# Fitting a minibinder to a spider ribonuclease H

A tryptophan stands out at this site, set in a helix beside loops rich in serine, threonine and asparagine. It belongs to our target, a ribonuclease H from orb-weaver spiders (Araneidae), which we approach with a 71-residue helical minibinder. Every structure here is computed, and every change in binding is a model's estimate rather than a measurement.

Target: MSTTVVPDHGPNKFVTVFIDGASSGNGQETAQAGIGVYWGAGNKLNTSLRLTGRQTNNRAEILAAVHALRQAKELGVNNIRVCTDSQFLINGITKWIDNWKGNNWNTSTGKPVVNKEEFMALENACQGINVDWRYVKAHDKNHGNNEADKLAVAGCNKSPEDL

Starting binder: MTAEEIIEQLVDEALETPGLNPSDEEAVRDFVMERGDKMGVVESGKHTLAMFEVMIDEVWVRLQERVRARQ

A model of the two together, with the target as the first chain:
């Protein structure tokens, strides 16, 4: 079935998904950002979308993860490996979020955390799922990351949609 | 890298990044956080998140000085 996902080996069988964000014109009015979610060749769940709101690379990285996790919940997947080339995303959701929550979403110097709402959405999307975050190097030999990148870049050129 | 070296590199990168508006504080802080994390500021174990956030504030201040000097 084109919507079928295949768990990897091991005692905690994980379904693997690749995500990526892309943007152009960082912070300019003409900036365009998109997300890519790659489940596998020919999979109907593969996603290419344009962001709404601020068109930034970091928002795209976070919201690509949100989209993938919402898809996983719809599929009843309880163990998911999310592969990303964004160390920022991984550090934010696995380490920094606790500091920010403990400080009312302000940085240690009292500034508002920039991607607060996106990280809150991501934390909510992670509820009830065992997520294994994996860093993969961008623009390298990893086929899944390369496919997610193509989807994200294509998303930059689409009309904005709500995520 | 030392804290001073990290800060100066991030200021230079922000100035050299096409399309980054150096007067947009949210955009600059977002960029600097992503780039500094990519440099391993916190993950290297030499700096805490709190120290990194202080560095981000300093990058912002120095960037504004550089922008003002252009006028």
């Amino acid at each position: 079935m084109s919507t079928t996902v295949v768990p990897d080996h091991g005692p905690n069988k994980f379904v693997t998904v690749f995500i990526d964000g892309a943007s152009s014109g960082n912070g300019q009015e003409t900036a365009q950002a998109g997300i890519g979610v790659y489940w596998g060749a020919g999979n109907k769940l593969n996603t290419s979308l344009r962001l709404t709101g601020r068109q930034t690379n970091n928002r795209a990285e976070i919201l690509a993860a949100v989209h993938a996790l919402r898809q996983a919940k719809e599929l009843g997947v309880n163990n998911i490996r999310v592969c990303t080339d964004s160390q920022f995303l991984i550090n934010g959701i696995t380490k920094w979020i606790d500091n920010w929550k403990g400080n009312n979403w302000n940085t240690s110097t009292g500034k508002p955390v920039v991607n607060k709402e996106e990280f809150m959405a991501l934390e909510n999307a992670c509820q009830g799922i065992n997520v294994d975050w994996r860093y993969v190097k961008a623009h390298d030999k990893n086929h899944g990351n390369n496919e997610a990148d193509k989807l994200a870049v294509a998303g930059c050129n689409k009309s904005p949609e709500d995520l | 890298m030392t804290a001073e070296e990290i800060i100066e590199q991030l200021v230079d990168e922000a100035l050299e990044t096409p399309g980054l508006n150096p007067s947009d504080e949210e955009a600059v802080r977002d960029f600097v956080m992503e780039r500094g994390d990519k440099m391993g500021v916190v993950e290297s174990g030499k700096h805490t998140l709190a120290m990194f956030e202080v560095m981000i504030d300093e990058v912002w201040v120095r960037l504004q000085e550089r922008v003002r000097a252009r006028q």

That tryptophan is the target's W100. Mutations are always in the binder, and each mutant is made from and compared with the current lead, initially the starting design.

## 1. A50V+E53Q+D57I

What happens if helix 3 gives up two acids and an alanine? E53 hydrogen-bonds to target W100 and S108, D57 to target T109, and A50's backbone to S108.

Prediction: a large loss, with no reliable pose. Removing carboxylates that face hydroxyls and an indole NH may undo the helix's polar anchoring.

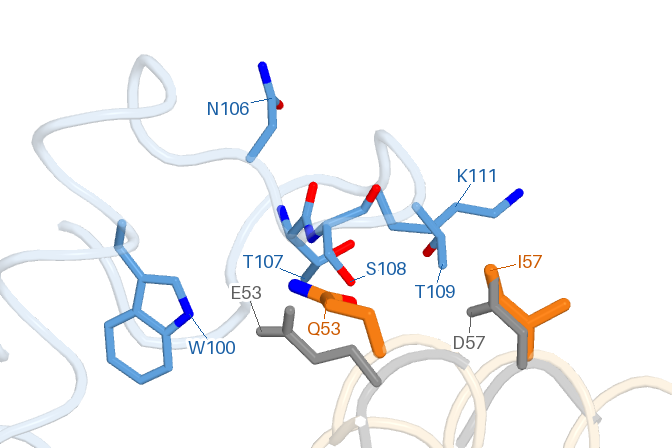
E53Q and D57I overlaid on the earlier pose near target W100, S108 and T109, with old side chains gray, new ones orange and target residues blue. Dashes in these pictures mark polar contacts in a single prediction; a bond that most other predictions lack is treated as absent in the text.

## 2. E25Y+D30N+E34S

Can helix 2 manage with neutral replacements? D30 hydrogen-bonds to target N58 and N115, E34 rests against N58, and E25 grazes target K111.

Prediction: the mutant badly underperforms in silico and finds no convincing placement. Asparagine keeps aspartate's shape but turns an acceptor into a donor, one possible cause.

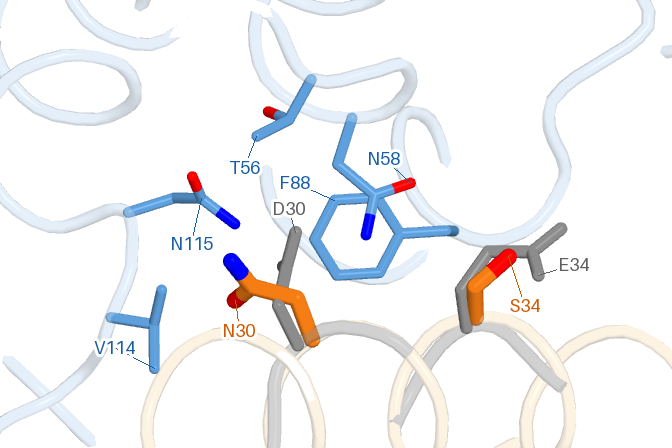
D30N and E34S overlaid on the earlier pose near target N58 and N115.

## 3. D30V+E43D

How about valine at position 30, with a shorter acid in the loop? D30 bonds to target N58 and N115, while E43 only brushes target Q87 and N91.

Prediction: the pair is expected to reduce affinity. V30 still lies against target N58 and V114 but cannot supply side-chain hydrogen bonds. D43's new salt bridge to target K95 apparently does not compensate.

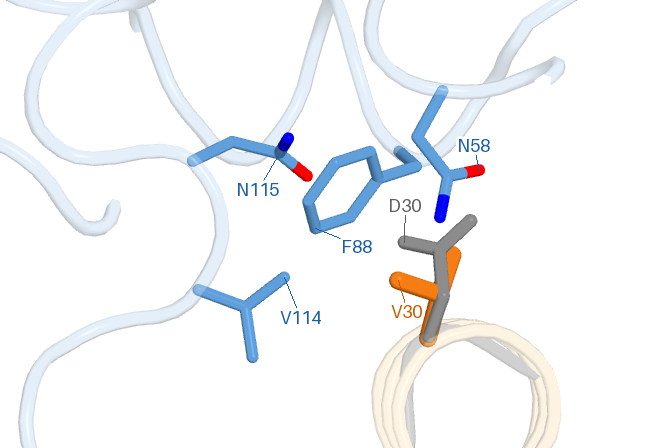
D30V near target N58, V114 and N115, with the old binder overlaid on the new pose.

## 4. R29Y+F31L+V54A

What follows when an arginine becomes aromatic and two hydrophobic residues shrink? R29, in helix 2, lies against target K111, also positive. F31 has no stable target contact, and V54 skims target T109.

Prediction: a gain, and all three mutations enter the lead. Y29 packs against target V114, while L31 and A54 remain peripheral. Binder E25 now pairs with K111, and binder D30 adds hydrogen bonds to target N26 and the N57 backbone. Relieved charge repulsion is a plausible reason, though R29Y is not tested alone.

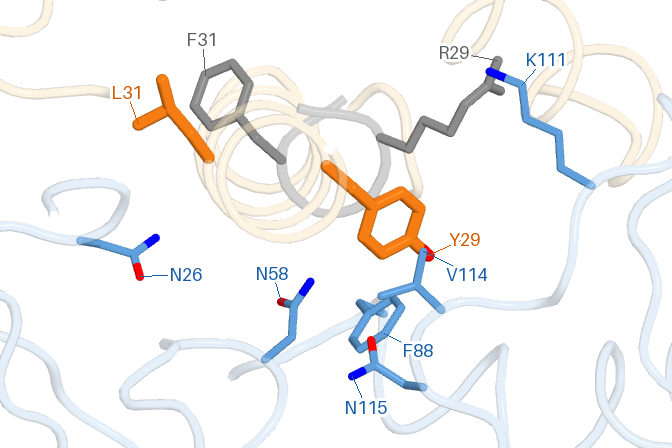
R29Y and F31L near target N26, K111 and V114.

## 5. D30V+V32L+E34D

How does valine at 30 fare in this new setting? D30 bonds to target N26, N57 and N58, E34 bonds to N26, and V32 has no lasting contact.

Prediction: the combination is harmful. The pose shifts, V30 meets target N58 and F88, D34 hardly reaches the target, and binder D24 loses its salt bridge to target R54. The missing hydrogen bonds probably let helix 2 slide.

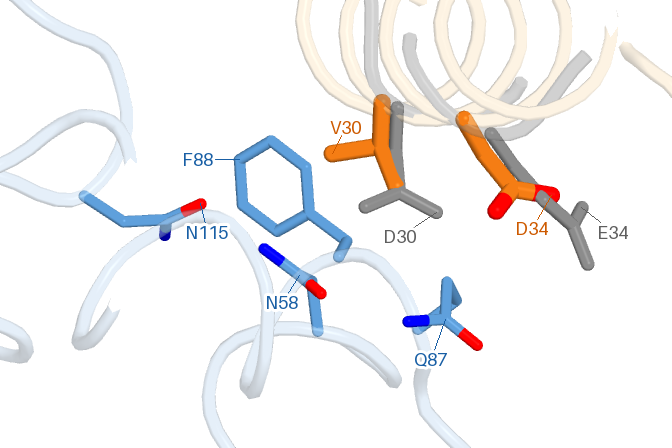
D30V and E34D near target N58, Q87 and F88, with the old binder overlaid on the new pose.

## 6. D37E+S44K+A50P

What do a longer acid, a lysine and a proline bring? D37, in helix 2, bonds to the target's Q87 backbone, loop residue S44 bonds to target K95, and A50 grazes target S108.

Prediction: a steep loss, without a dependable pose. Proline may distort helix 3, and the new lysine may repel K95.

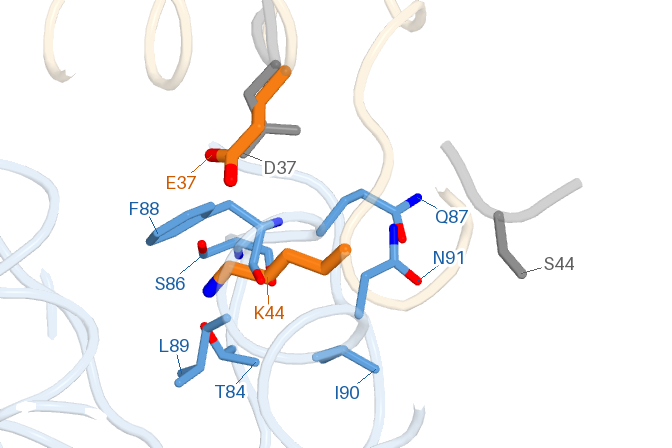
S44K and D37E overlaid on the earlier pose near target Q87, F88 and N91.

## 7. P22H+E26D

Does an acid's length matter? E26, in helix 2, forms a salt bridge with target R54 and packs against it and target V114. Loop residue P22 makes no regular contact.

Prediction: the mutant underperforms in silico. D26 keeps V114 but loses R54, binder D30 loses its bonds to the target backbone, and H22 finds no partner. Aspartate seems too short to reach the arginine.

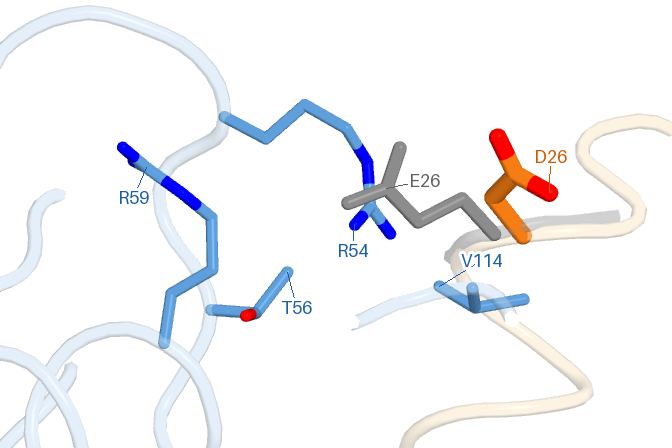
E26D near target R54 and V114.

## 8. Y29F+E43D+E53N

What if three side chains are trimmed? Y29 rests on target V114, E43 brushes target Q87 and N91, and E53 bonds to target W100 and S108.

Prediction: affinity is expected to fall sharply, and no pose is trustworthy. E53N, which sacrifices both reach and charge, is the leading suspect, since mutant 1 also alters E53.

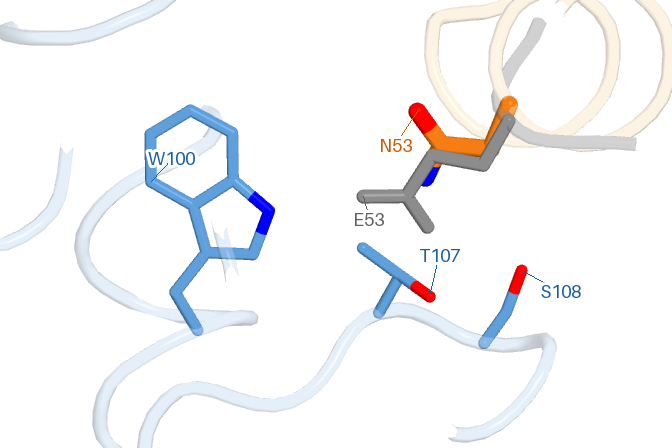
E53N overlaid on the earlier pose near target W100, T107 and S108.

## 9. E34Q+G45N

What comes of introducing two amides? E34 hydrogen-bonds to target N26 and packs against it and target N57. G45, in the loop, has no steady partner.

Prediction: the pair is helpful, and both mutations join the lead. Q34 keeps only the N57 packing, N45 stays off the target, and binder S44 loses its bond to target K95. These contacts do not explain the gain.

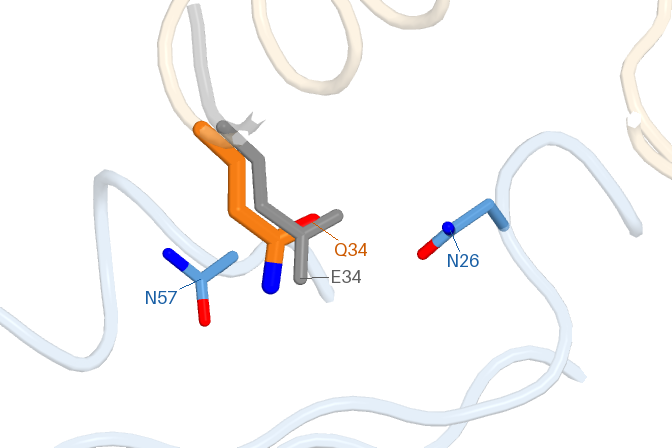
E34Q near target N26 and N57.

## 10. E25R+E43D

What does a charge reversal do in helix 2? E25 forms a salt bridge with target K111, and E43 lightly touches target Q87.

Prediction: the pair is harmless but brings no gain, so the lead stands. R25 bonds to the target's P112 backbone, and D43 stays marginal. The K111 bridge from this position appears replaceable.

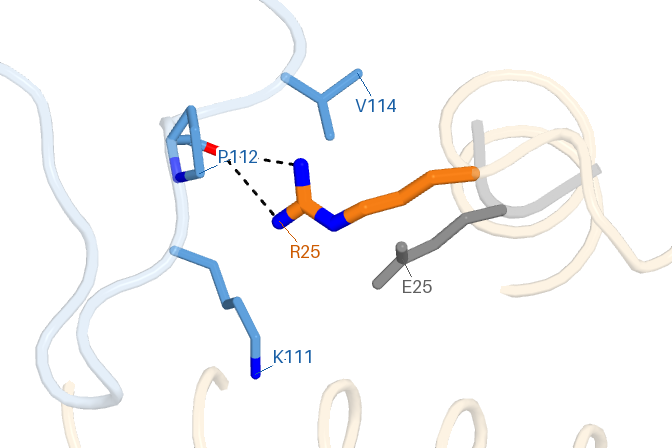
E25R near target K111 and P112.

## 11. P22H+D30A+M51E

Will alanine do at position 30? D30 nestles against target T56, N57 and N58, bonding to both asparagines. P22 and M51 have no consistent target contact.

Prediction: a loss. A30 touches T56 and bonds through its backbone to target N26, while H22 and E51 engage nothing. Losing the carboxylate's hydrogen bonds is the likeliest cause.

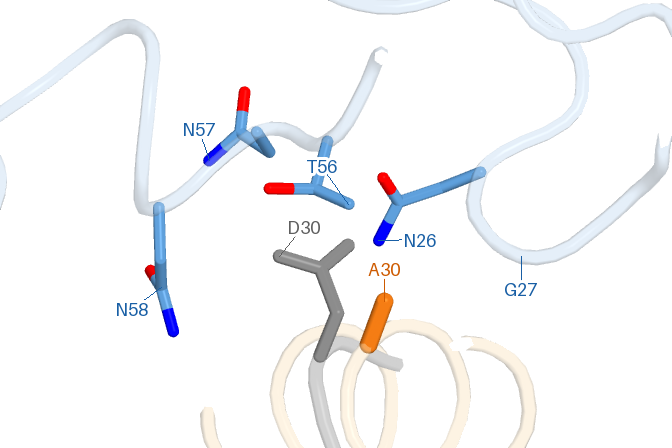
D30A near target N26, T56, N57 and N58.

## 12. A27F+Y29T+L49M

Can aromatic bulk move along helix 2 while helix 3 takes a methionine? A27 skims target G27 and R54, Y29 packs against target V114, and L49 against target W96, N99 and W100.

Prediction: these mutations are expected to reduce affinity. F27 meets target N26 and G27, T29 moves to target F88, and M49 keeps leucine's partners. Binder D24 and E26 lose contacts with R54, suggesting that the rearrangement costs more than it adds.

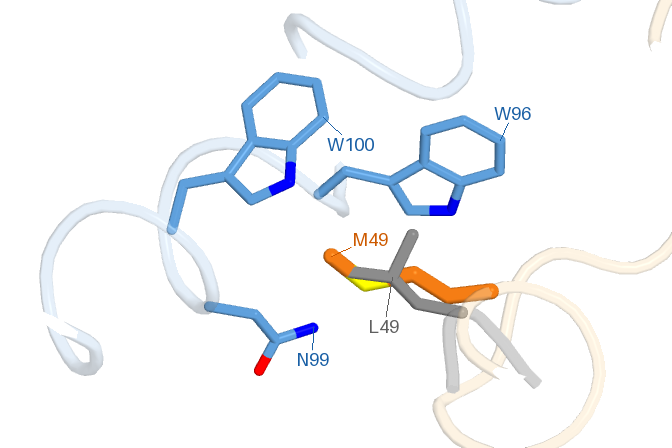
L49M near target W96, N99 and W100.

## 13. D24T+E43H

How much rides on two loop acids? D24 forms a salt bridge with target R54, whereas E43 just reaches target Q87.

Prediction: the mutant underperforms severely in silico. T24 loses contact, although H43 bonds to Q87 and packs against target Y135. The broken bridge probably contributes, but milder losses also break it, so the size is not fully explained.

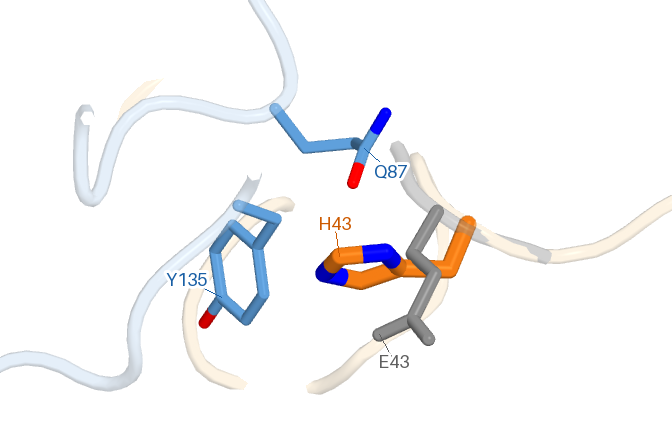
E43H near target Q87 and Y135.

## 14. E26W+L49W+E53Y

Does a site with tryptophans welcome more aromatics? E26 pairs with target R54, L49 lies against target W96 and W100, and E53 bonds to W100 and target S108.

Prediction: the trio is very harmful, leaving no credible pose. The rings may crowd the interface while removing two well-paired acids.

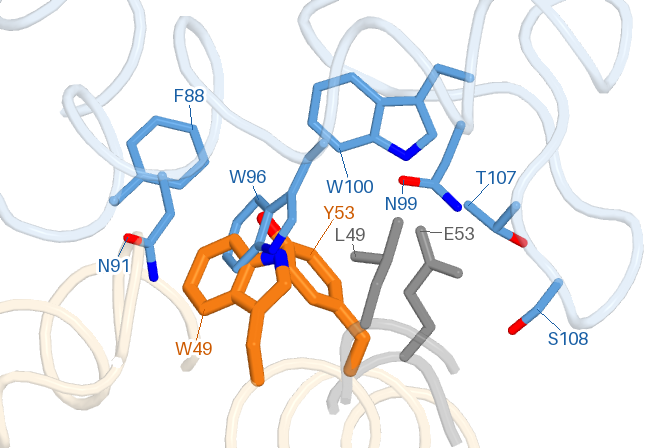
E53Y and L49W overlaid on the earlier pose near target W96, W100 and S108.

## 15. P18F+E25K+D30E

What if position 30 lengthens, alongside a new ring and a charge reversal? D30 bonds to target N57 and N58, E25 pairs with target K111, and loop residue P18 grazes target N26 and Q28.

Prediction: a large loss, with the binder's placement uncertain. Since arginine at 25 is tolerated in mutant 10, suspicion falls more on an overlong E30 or on P18F.

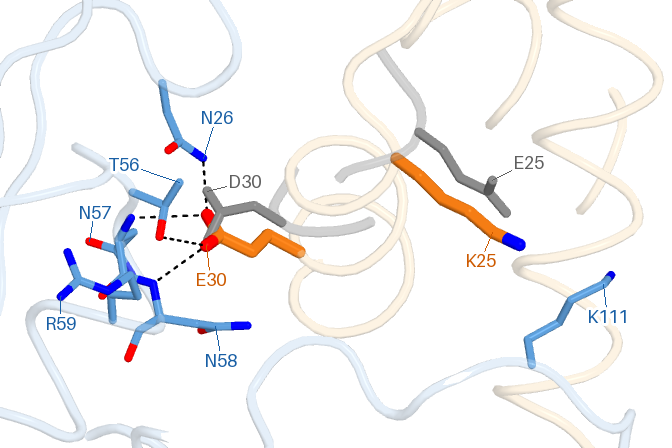
D30E and E25K near target N57, N58 and K111.

## 16. A27E+D37E+L49I

How do an added acid and two conservative swaps play out? A27 skims target G27 and R54, D37 bonds to the target backbone at Q87 and F88, and L49 packs against target W96, N99 and W100.

Prediction: affinity is expected to drop. E27 only brushes R54, and I49 keeps the same partners. E37 holds Q87 but loses the F88 bond, hinting that the shorter acid fits better.

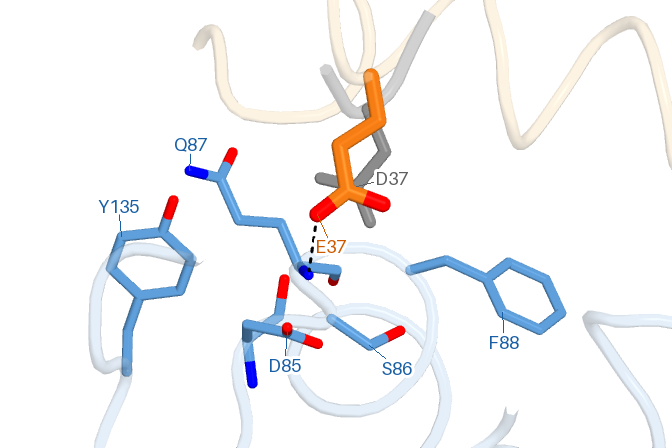
D37E near target Q87 and F88.

## 17. D37H+E53H

Can histidine stand in for an acid on each helix? D37 bonds to the target's Q87 and F88 backbone, and E53 to target W100 and S108.

Prediction: a heavy loss, and no pose can be relied on. An imidazole probably cannot reproduce a carboxylate's hold on neighbouring donors.

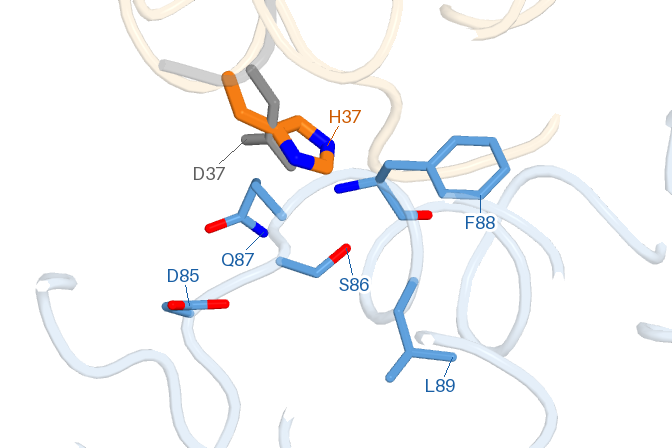
D37H overlaid on the earlier pose near target Q87 and F88.

## 18. E26A+D30A

What happens when two helix 2 acids become alanines? E26 engages target R54 and V114, and D30 engages target T56, N57 and N58.

Prediction: the change is harmful. A26 loses contact, A30 keeps only T56, and binder D24 lets go of R54. Methyl groups seem unable to hold this polar patch.

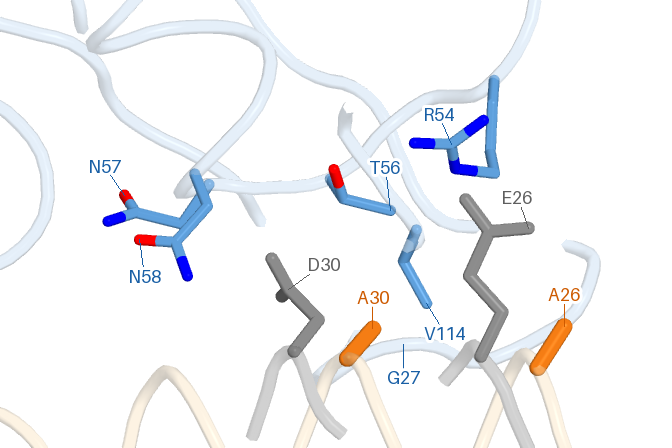
D30A and E26A near target R54, T56, N57 and N58.

## What this target wants

The best design is mutant 9, carrying R29Y+F31L+E34Q+G45N+V54A. It far outperforms the start in silico, with a confidently modelled interface.

Final binder: MTAEEIIEQLVDEALETPGLNPSDEEAVYDLVMQRGDKMGVVESNKHTLAMFEAMIDEVWVRLQERVRARQ

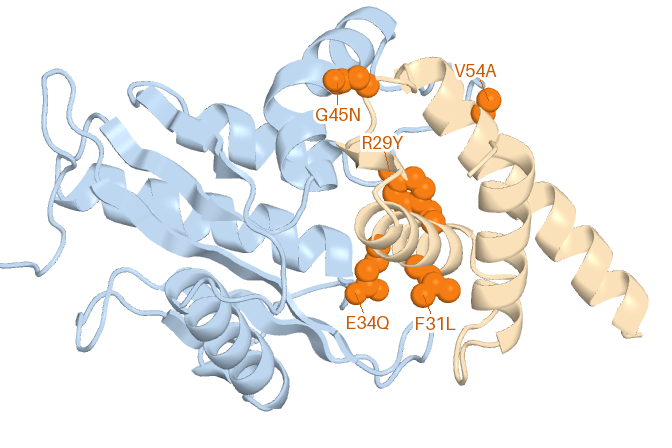
The final complex, with the target pale blue, the binder pale orange and side chains that differ from the start as orange spheres.

The predictions favor acids of the right length at the binder's polar anchors. Short D30 meets target N57 and N58, and short D37 the target's Q87 and F88 backbone. Longer E53 reaches target W100 and S108, D24 and E26 pair with target R54, and D57 meets target T109 and K111. Every mutant altering these positions ranks lower, though each carries several mutations, so individual roles remain inferences.

Between the anchors, the favored design uses hydrophobic packing. Binder M33, V42, L49 and F52 cover the target's aromatic patch of F88, W96 and W100, and Y29 rests on target V114. Neutral glutamine suits binder position 34, while 25 appears more flexible.

The predictions argue against neutralizing or resizing the anchoring acids, or replacing them with rings. They also suggest avoiding a positive charge at binder position 29, beside target K111, and a proline within helix 3.